Q: The target is the bacterial Immunity protein 7: MKHSWRITKYWQRTPEGYLGSPTEEWTDFSDVGKRVSIEDYLVVEDAYLDAIRRFCIGIGVESLRIQSLERRDSRGYHEGQSLDLYGIERVVRDVLRNVIWCKLVSDSAEVHFGYDYYMYVVSSVDAEAALAEADPLLNIEPFLSPYLPEMDE

The starting design is a 92-residue minibinder: NRGLREIANRLKKKLEEIFGGGDNAPPPDDPDFSPEKRKSFEEQLELLDELIEAYENTKDPRLRKKLRGKILRFARKIYDKLPALKKKKYNQ

A model of the two together, with the target as the first chain:
């Protein structure tokens, strides 16, 4: 796949070379109710879900499959499960909330998750126009996902 | 590579924030924040750095793929084991 983007809520580059400051005050769902209010968290979560929705619709992705599923607790998800757009949003929310971790994959698009609200979208076709309409809270940049095999630098 | 090193650097910073001194210092008797736990995480991050260095020095495609997968899984395991940050205001 030829196109890859990194999606974060961070706008400043730290001396160590990653995006994080000054928004690093809260960086995990366990911070909700402690370092961030549920209301402020939900604004950011909705922006991430909106970005995924715009990505999928904009490039014509109708389904993705769960790959490399971890933390298969009480949610009933399973490896290889095919998800429509509604299911994709539910899984993305559960990943952002630390309920599970997985990749979402197809032959034409993938969604990958780092920790600390780093998310990556990968596609065969250019999604720049769709991603350009995402919530301006999000910093979206071309960036090779570290979760792609054989995609060094 | 940049992505793997970015992952390691962010994780190291998160460890420093969780176990850092000053206003973020954890309660002295909390077992999740013991000096032994901090040392254990620091040793895991050193191993992660060693794996990334090995990956960068390896030309064999099969070994590179294996190391990349190991690095990503190990980084996620470290992240999953980190204790939650305490609130900064009032003793909560």
């Amino acid at each position: 796949m030829k196109h890859s983007w990194r999606i974060t809520k961070y706008w400043q580059r730290t001396p160590e070379g990653y995006l994080g400051s000054p928004t690093e005050e809260w960086t995990d769902f366990s911070d909700v109710g402690k370092r961030v209010s549920i209301e402020d968290y939900l604004v950011v979560e909705d922006a991430y879900l909106d970005a995924i929705r715009r990505f999928c619709i904009g490039i014509g992705v109708e389904s993705l499959r769960i790959q490399s599923l971890e933390r298969r607790d009480s949610r009933g998800y399973h490896e290889g499960q095919s998800l429509d757009l509604y299911g994709i949003e539910r899984v993305v929310r559960d990943v952002l909330r630390n309920v599970i971790w997985c990749k979402l994959v197809s032959d034409s698009a993938e969604v990958h998750f780092g920790y600390d609200y780093y998310m990556y979208v990968v596609s065969s076709v250019d999604a720049e126009a769709a991603l350009a309409e995402a919530d301006p809270l999000l910093n979206i940049e071309p960036f090779l996902s570290p979760y792609l095999p054989e995609m060094d630098e | 590579n940049r992505g793997l090193r970015e992952i390691a650097n962010r994780l190291k910073k998160k460890l420093e924030e969780i176990f850092g001194g000053g206003d973020n210092a954890p309660p002295p008797d909390d077992p999740d924040f013991s000096p032994e736990k901090r040392k254990s995480f620091e040793e895991q991050l050193e191993l992660l750095d060693e794996l990334i260095e090995a990956y960068e020095n390896t030309k064999d495609p099969r070994l590179r793929k294996k190391l990349r997968g190991k690095i990503l899984r190990f980084a996620r395991k470290i992240y999953d084991k980190l204790p939650a940050l305490k609130k900064k205001k009032y003793n909560q």

Where do they meet?

A: Binder helix 1 lies against the target's Y18, Y115, Y118, F143 and P146, with salt bridges to target R6 and D116. Helix 3 shares target Y115 and also reaches W101, Y147 and the charged D28, R35, E70 and R71. None of these binders has been made or assayed, so all structures and effects on binding are predictions. Each design modifies the best one so far, called the template.

Q: What does R to M at position 68 do?

A: It ranks lower, so the starting design remains the template. In helix 3, R68 hydrogen-bonds to the backbone of target P146. Methionine's side chain cannot donate that bond, a possible cause, though the mutant cannot be placed reliably on the target.

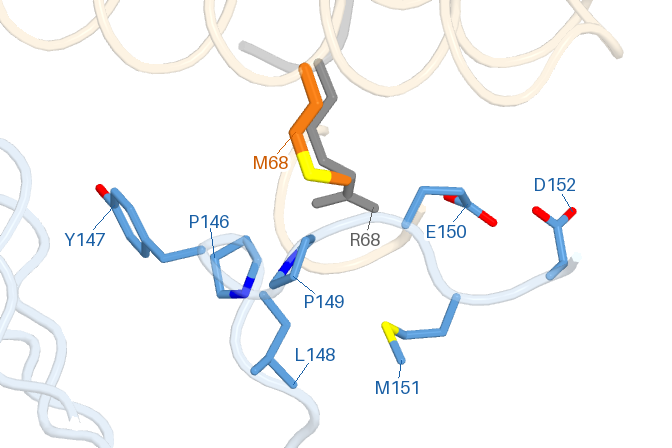
R to M at position 68, with the old side chain gray, the new one orange and target residues P146 through D152 blue. Dashes in these pictures mark polar contacts in a single prediction; some don't hold up in repeat predictions, and the text doesn't count them.

Q: And I to W at position 7?

A: Computed binding goes down sharply. In helix 1, I7 rests against target Y115 and P146, and its backbone hydrogen-bonds to Y115. Tryptophan may be too bulky there, but its modelled position is too uncertain to confirm that.

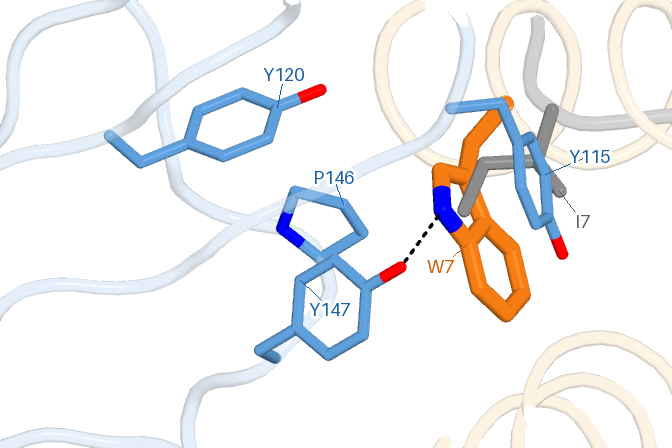
I to W at position 7, among target Y115, Y120, P146 and Y147.

Q: What about R to T at position 2 with L to K at position 4?

A: The pair is predicted to destabilize the complex greatly. At the start of helix 1, R2 only grazes target E153, and L4 target P146. Such light contacts do not explain the drop, and no dependable arrangement emerges for the mutant.

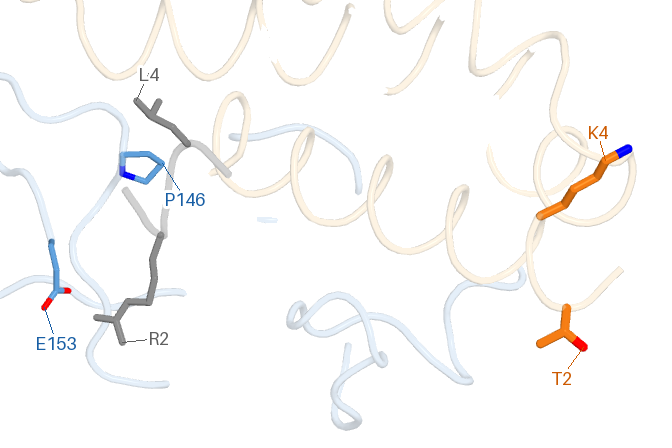
R to T at position 2 and L to K at position 4, overlaid on the template's pose near target P146 and E153.

Q: How does R to N at position 64 fare?

A: It ranks about level and is not kept. R64, in helix 3, brushes target D152, while asparagine finds no lasting partner. Elsewhere, binder E17 gains a salt bridge to target R35, without a net benefit.

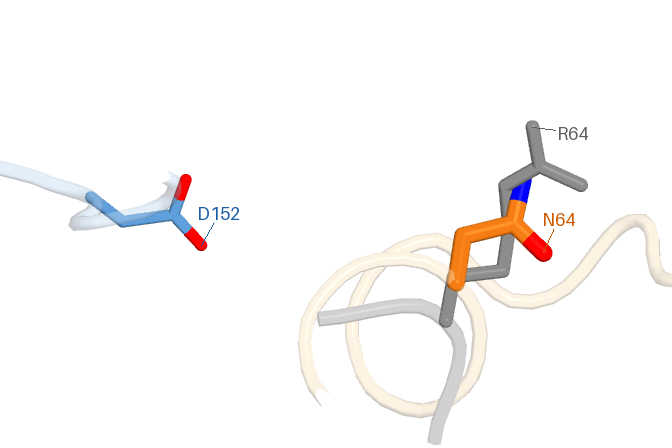
R to N at position 64, beside target D152.

Q: What happens with Y to W at position 90?

A: Computed binding goes up greatly, and this becomes the template. Y90, late in helix 3, has no steady hold on the target. Tryptophan hydrogen-bonds to target D31 and lies against K34 and R35. Its broad indole ring plausibly suits their long side chains while offering an NH to the aspartate. The gain comes even though binder R10 and L11 stop packing against target Y115.

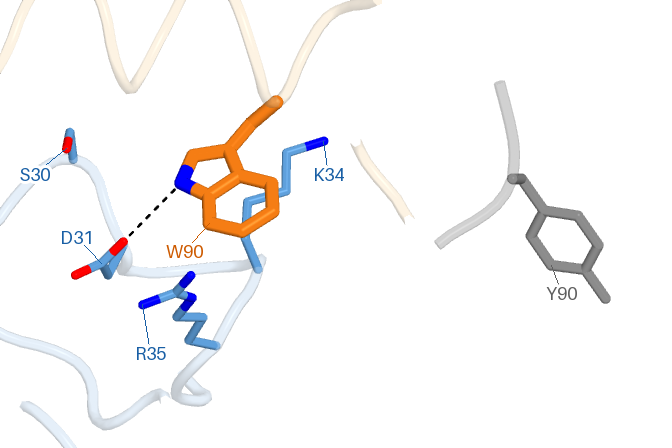
Y to W at position 90 near target D31, K34 and R35, with the old binder overlaid on the new pose.

Q: How about L to M at position 4 with R to K at position 76?

A: This design ranks far lower. M4 only skims target P146, where leucine packs. In helix 3, K76 keeps the salt bridge to target E70 and the contact with W101 and Y115, but loses arginine's packing against E70. Binder W90 also loses its hydrogen bond to target D31. Either mutation could be responsible.

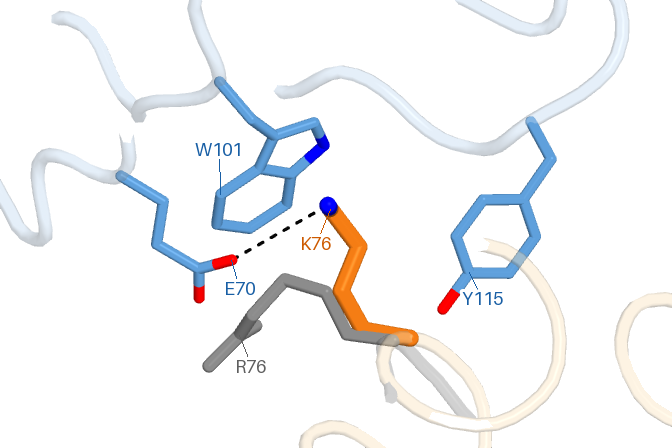
R to K at position 76, with target E70, W101 and Y115.

Q: What does K to T at position 65 do?

A: It is predicted to destabilize the complex. K65, in helix 3, hardly reaches target E150, whereas threonine bonds to that residue's backbone and touches target P149. However, the binder shifts, and its K14 loses a salt bridge to target D28. The local gain may cost more elsewhere.

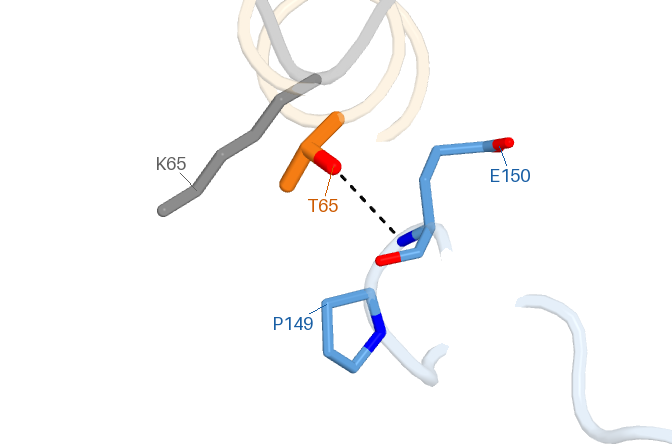
K to T at position 65, beside target P149 and E150.

Q: And K to N at position 86?

A: Computed binding falls steeply. In helix 3, K86 hydrogen-bonds to target T27, packs against D28 and forms salt bridges with D28 and D31, although it sits near the target's positive R35. Asparagine keeps none of this, probably because it is too short, and the binder shifts.

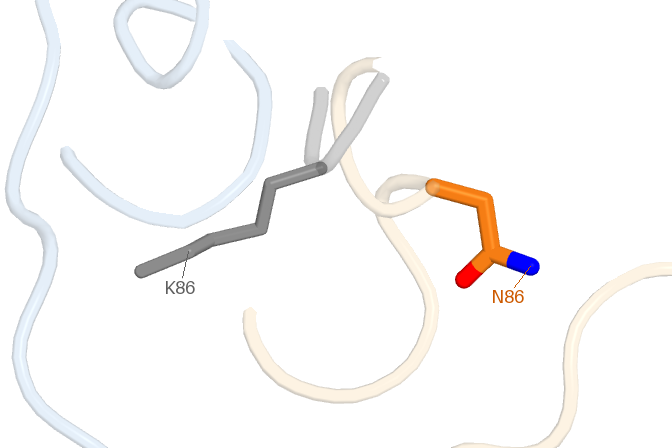
K to N at position 86, with the old binder overlaid on the new pose and no target residue near enough to draw.

Q: What comes of Y to K at position 79 with W to H at position 90?

A: Computed binding is essentially unchanged, and the template stays. In helix 3, K79 still lies against target Y115 but trades tyrosine's hydrogen bond to target D116 for a salt bridge to D28. H90 loses tryptophan's contacts, and the binder repositions. Gains may offset losses, but the mutations cannot be judged separately.

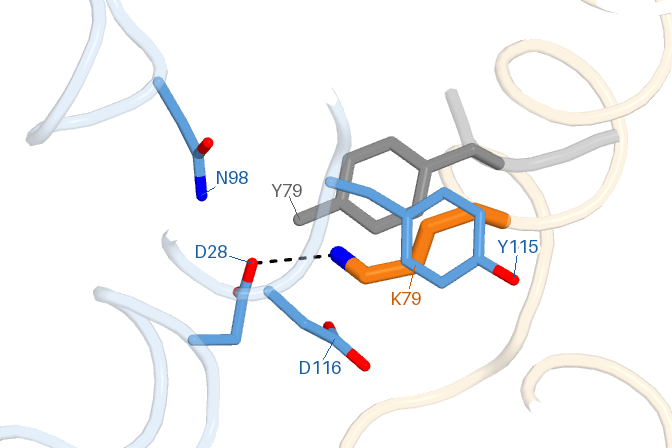
Y to K at position 79, among target D28, N98, Y115 and D116.

Q: What about I to K at position 7 with K to R at position 65?

A: The design ranks far below the template. There, I7 sits against target P146 and Y147, while K65 only grazes target E150. A charge in isoleucine's nonpolar setting could be costly, but the mutations come together and yield no trustworthy placement.

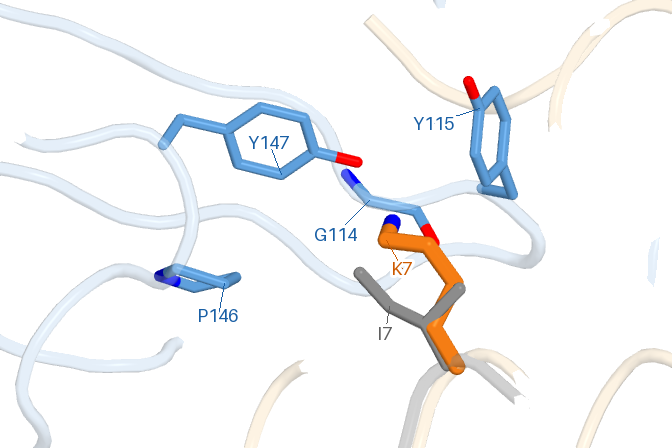
I to K at position 7, overlaid on the template's pose near target Y115, P146 and Y147.

Q: And E to R at position 17 with K to L at position 86?

A: Together they are predicted to stabilize the complex greatly, and both join W90 in the template. In helix 1, E17 scarcely meets target T27 and R35, whereas R17 rests against target E24. L86 gives up lysine's salt bridges but packs against target D28 and S30. Unlike asparagine, leucine may preserve useful packing while removing the repulsion from target R35. Binder R10 and K13 also gain salt bridges to target D116 and E16, respectively. Neither mutation can take the credit alone.

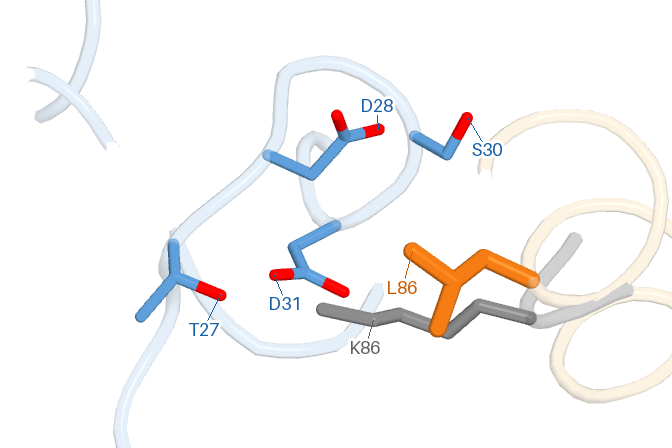
K to L at position 86, with target T27, D28, S30 and D31.

Q: How does R to Q at position 76 with Y to F at position 79 fare?

A: Computed binding drops a long way. Q76 keeps touching target W101 and Y115 but loses the salt bridge to E70. F79 stays against target Y115 but lacks the hydroxyl that bonds to D116. Aromatic packing alone seems insufficient here, though each mutation's share is unknown.

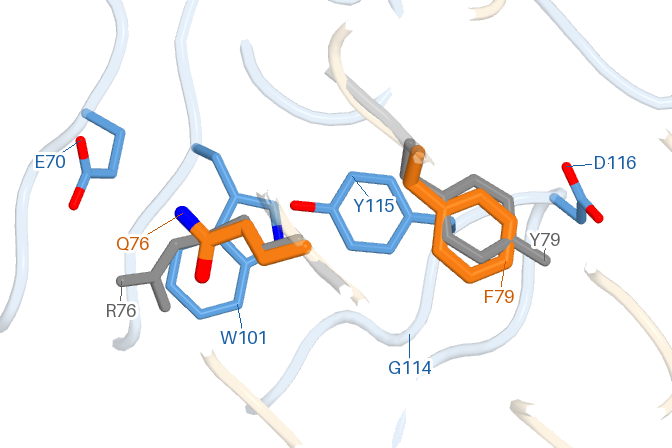
R to Q at position 76 and Y to F at position 79, with target E70, W101, Y115 and D116.

Q: What about K to R at position 13 with W to F at position 90?

A: That ranks lower. In helix 1, the new arginine retains lysine's salt bridge to target E16 and adds contacts with Y18 and the backbone of P22. F90 loses the hydrogen bonds to target D31 and K34 and only brushes R35. The smaller ring is the likelier cause, though it is not isolated.

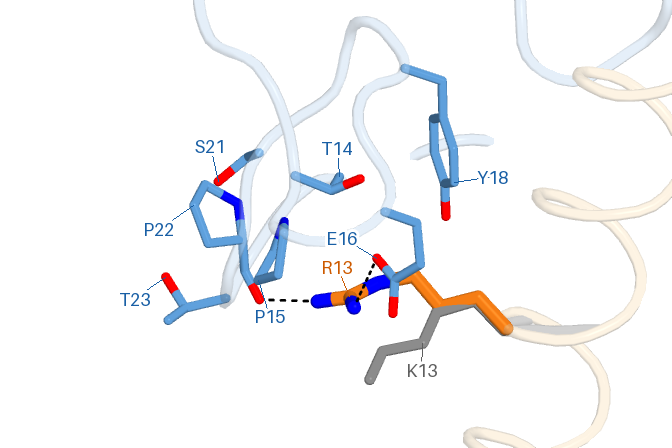
K to R at position 13, near target E16, Y18 and P22.

Q: What does N to D at position 24 do?

A: The ranking holds about steady, and the mutation is not carried forward. N24, in a binder loop, has no regular target partner, while aspartate forms a salt bridge with target R35. Such a pair may do little more than repay the cost of shedding water.

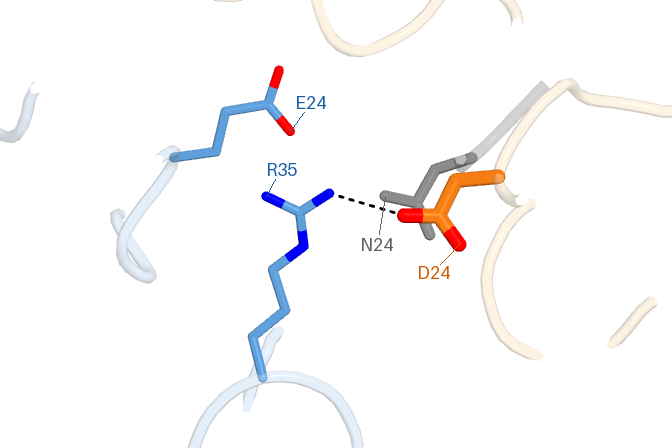
N to D at position 24, near target E24 and R35.

Q: And E to S at position 6?

A: It is predicted to destabilize the complex severely. In helix 1, E6 forms a salt bridge with target R6 and lies against Y18 and F143. Serine merely skims target Y18 and Y118, and binder K13 loses its salt bridge to target E16. Glutamate's charge and reach probably both matter.

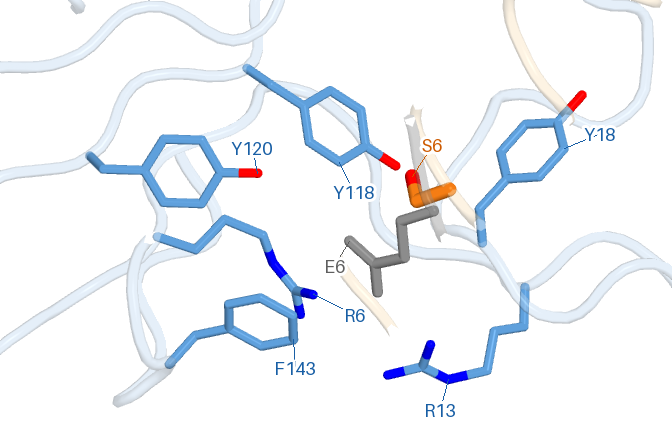
E to S at position 6, among target R6, Y18, Y118 and F143.

Q: What happens with I to V at position 7 and L to M at position 72?

A: The design ranks much lower. Valine, a carbon smaller, hardly reaches target P146, while M72 in helix 3 keeps leucine's contacts with target P146 and Y147. That points toward position 7, without excluding a cost from the more flexible methionine.

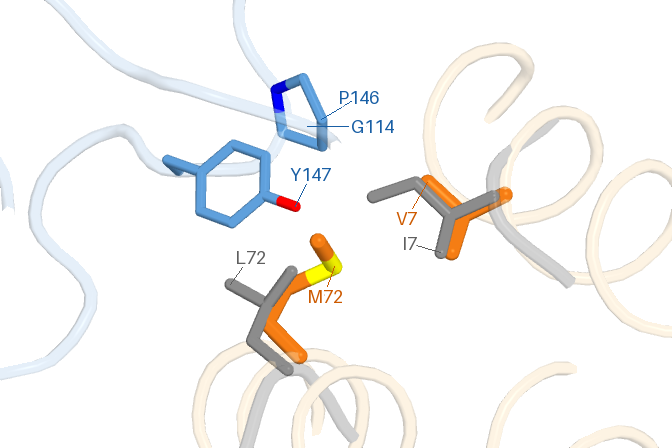
I to V at position 7 and L to M at position 72, with target G114, P146 and Y147.

Q: How about N to V at position 1?

A: Computed binding goes down. At the binder's tip, N1 both hydrogen-bonds to and packs against target E150, whereas valine bonds to it only through the backbone. Binder R10 also stops packing against target D116. A polar side chain may better suit the acidic neighbor.

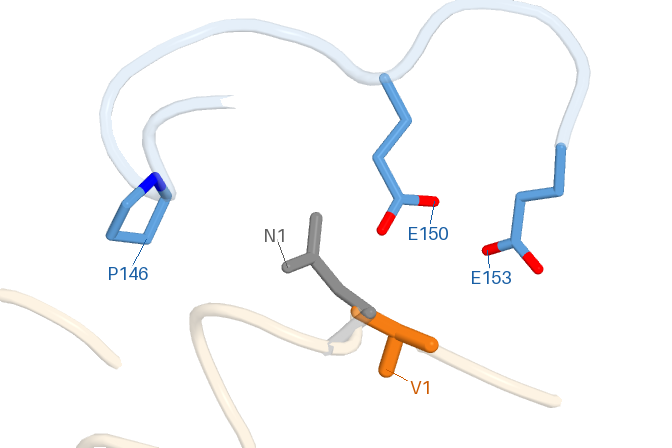
N to V at position 1, near target P146, E150 and E153.

Q: Which design is best overall?

A: It carries E to R at position 17, K to L at position 86 and Y to W at position 90. It ranks far above the start, and its interface is predicted with confidence.

Its sequence is: NRGLREIANRLKKKLERIFGGGDNAPPPDDPDFSPEKRKSFEEQLELLDELIEAYENTKDPRLRKKLRGKILRFARKIYDKLPALLKKKWNQ

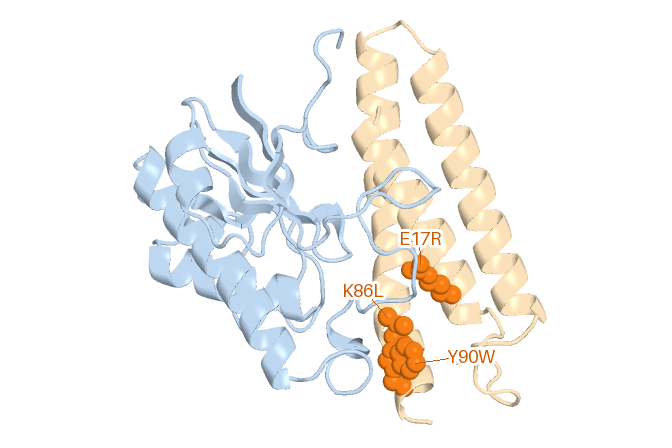
The whole complex, with the target pale blue, the binder pale orange and the mutated side chains R17, L86 and W90 as orange spheres.

Q: What does this target want from a binder?

A: The predictions favor side chains that combine packing with a polar bond. On helix 1, these are E6 facing target R6, and R10 lying against target Y18 and Y118 while pairing with D116. On helix 3, they are R76 at target E70 and W101, Y79 at target Y115 and D116, and W90 at target D31, K34 and R35, the clearest single gain. The evidence for positions 76 and 79 comes only from paired mutations, and that for R10 only from contacts.

Medium-sized nonpolar residues are favored elsewhere: I7 and L72 around target P146, and L86 at target D28 and S30, in company with binder R17. The predictions argue against short polar residues at positions 6 and 86, nonpolar replacements at 1 and 68, and a bulky ring at 7, where smaller or charged residues are also suspect. They give no reason to prize a new contact for its own sake, since designs that add one can still rank level or lower.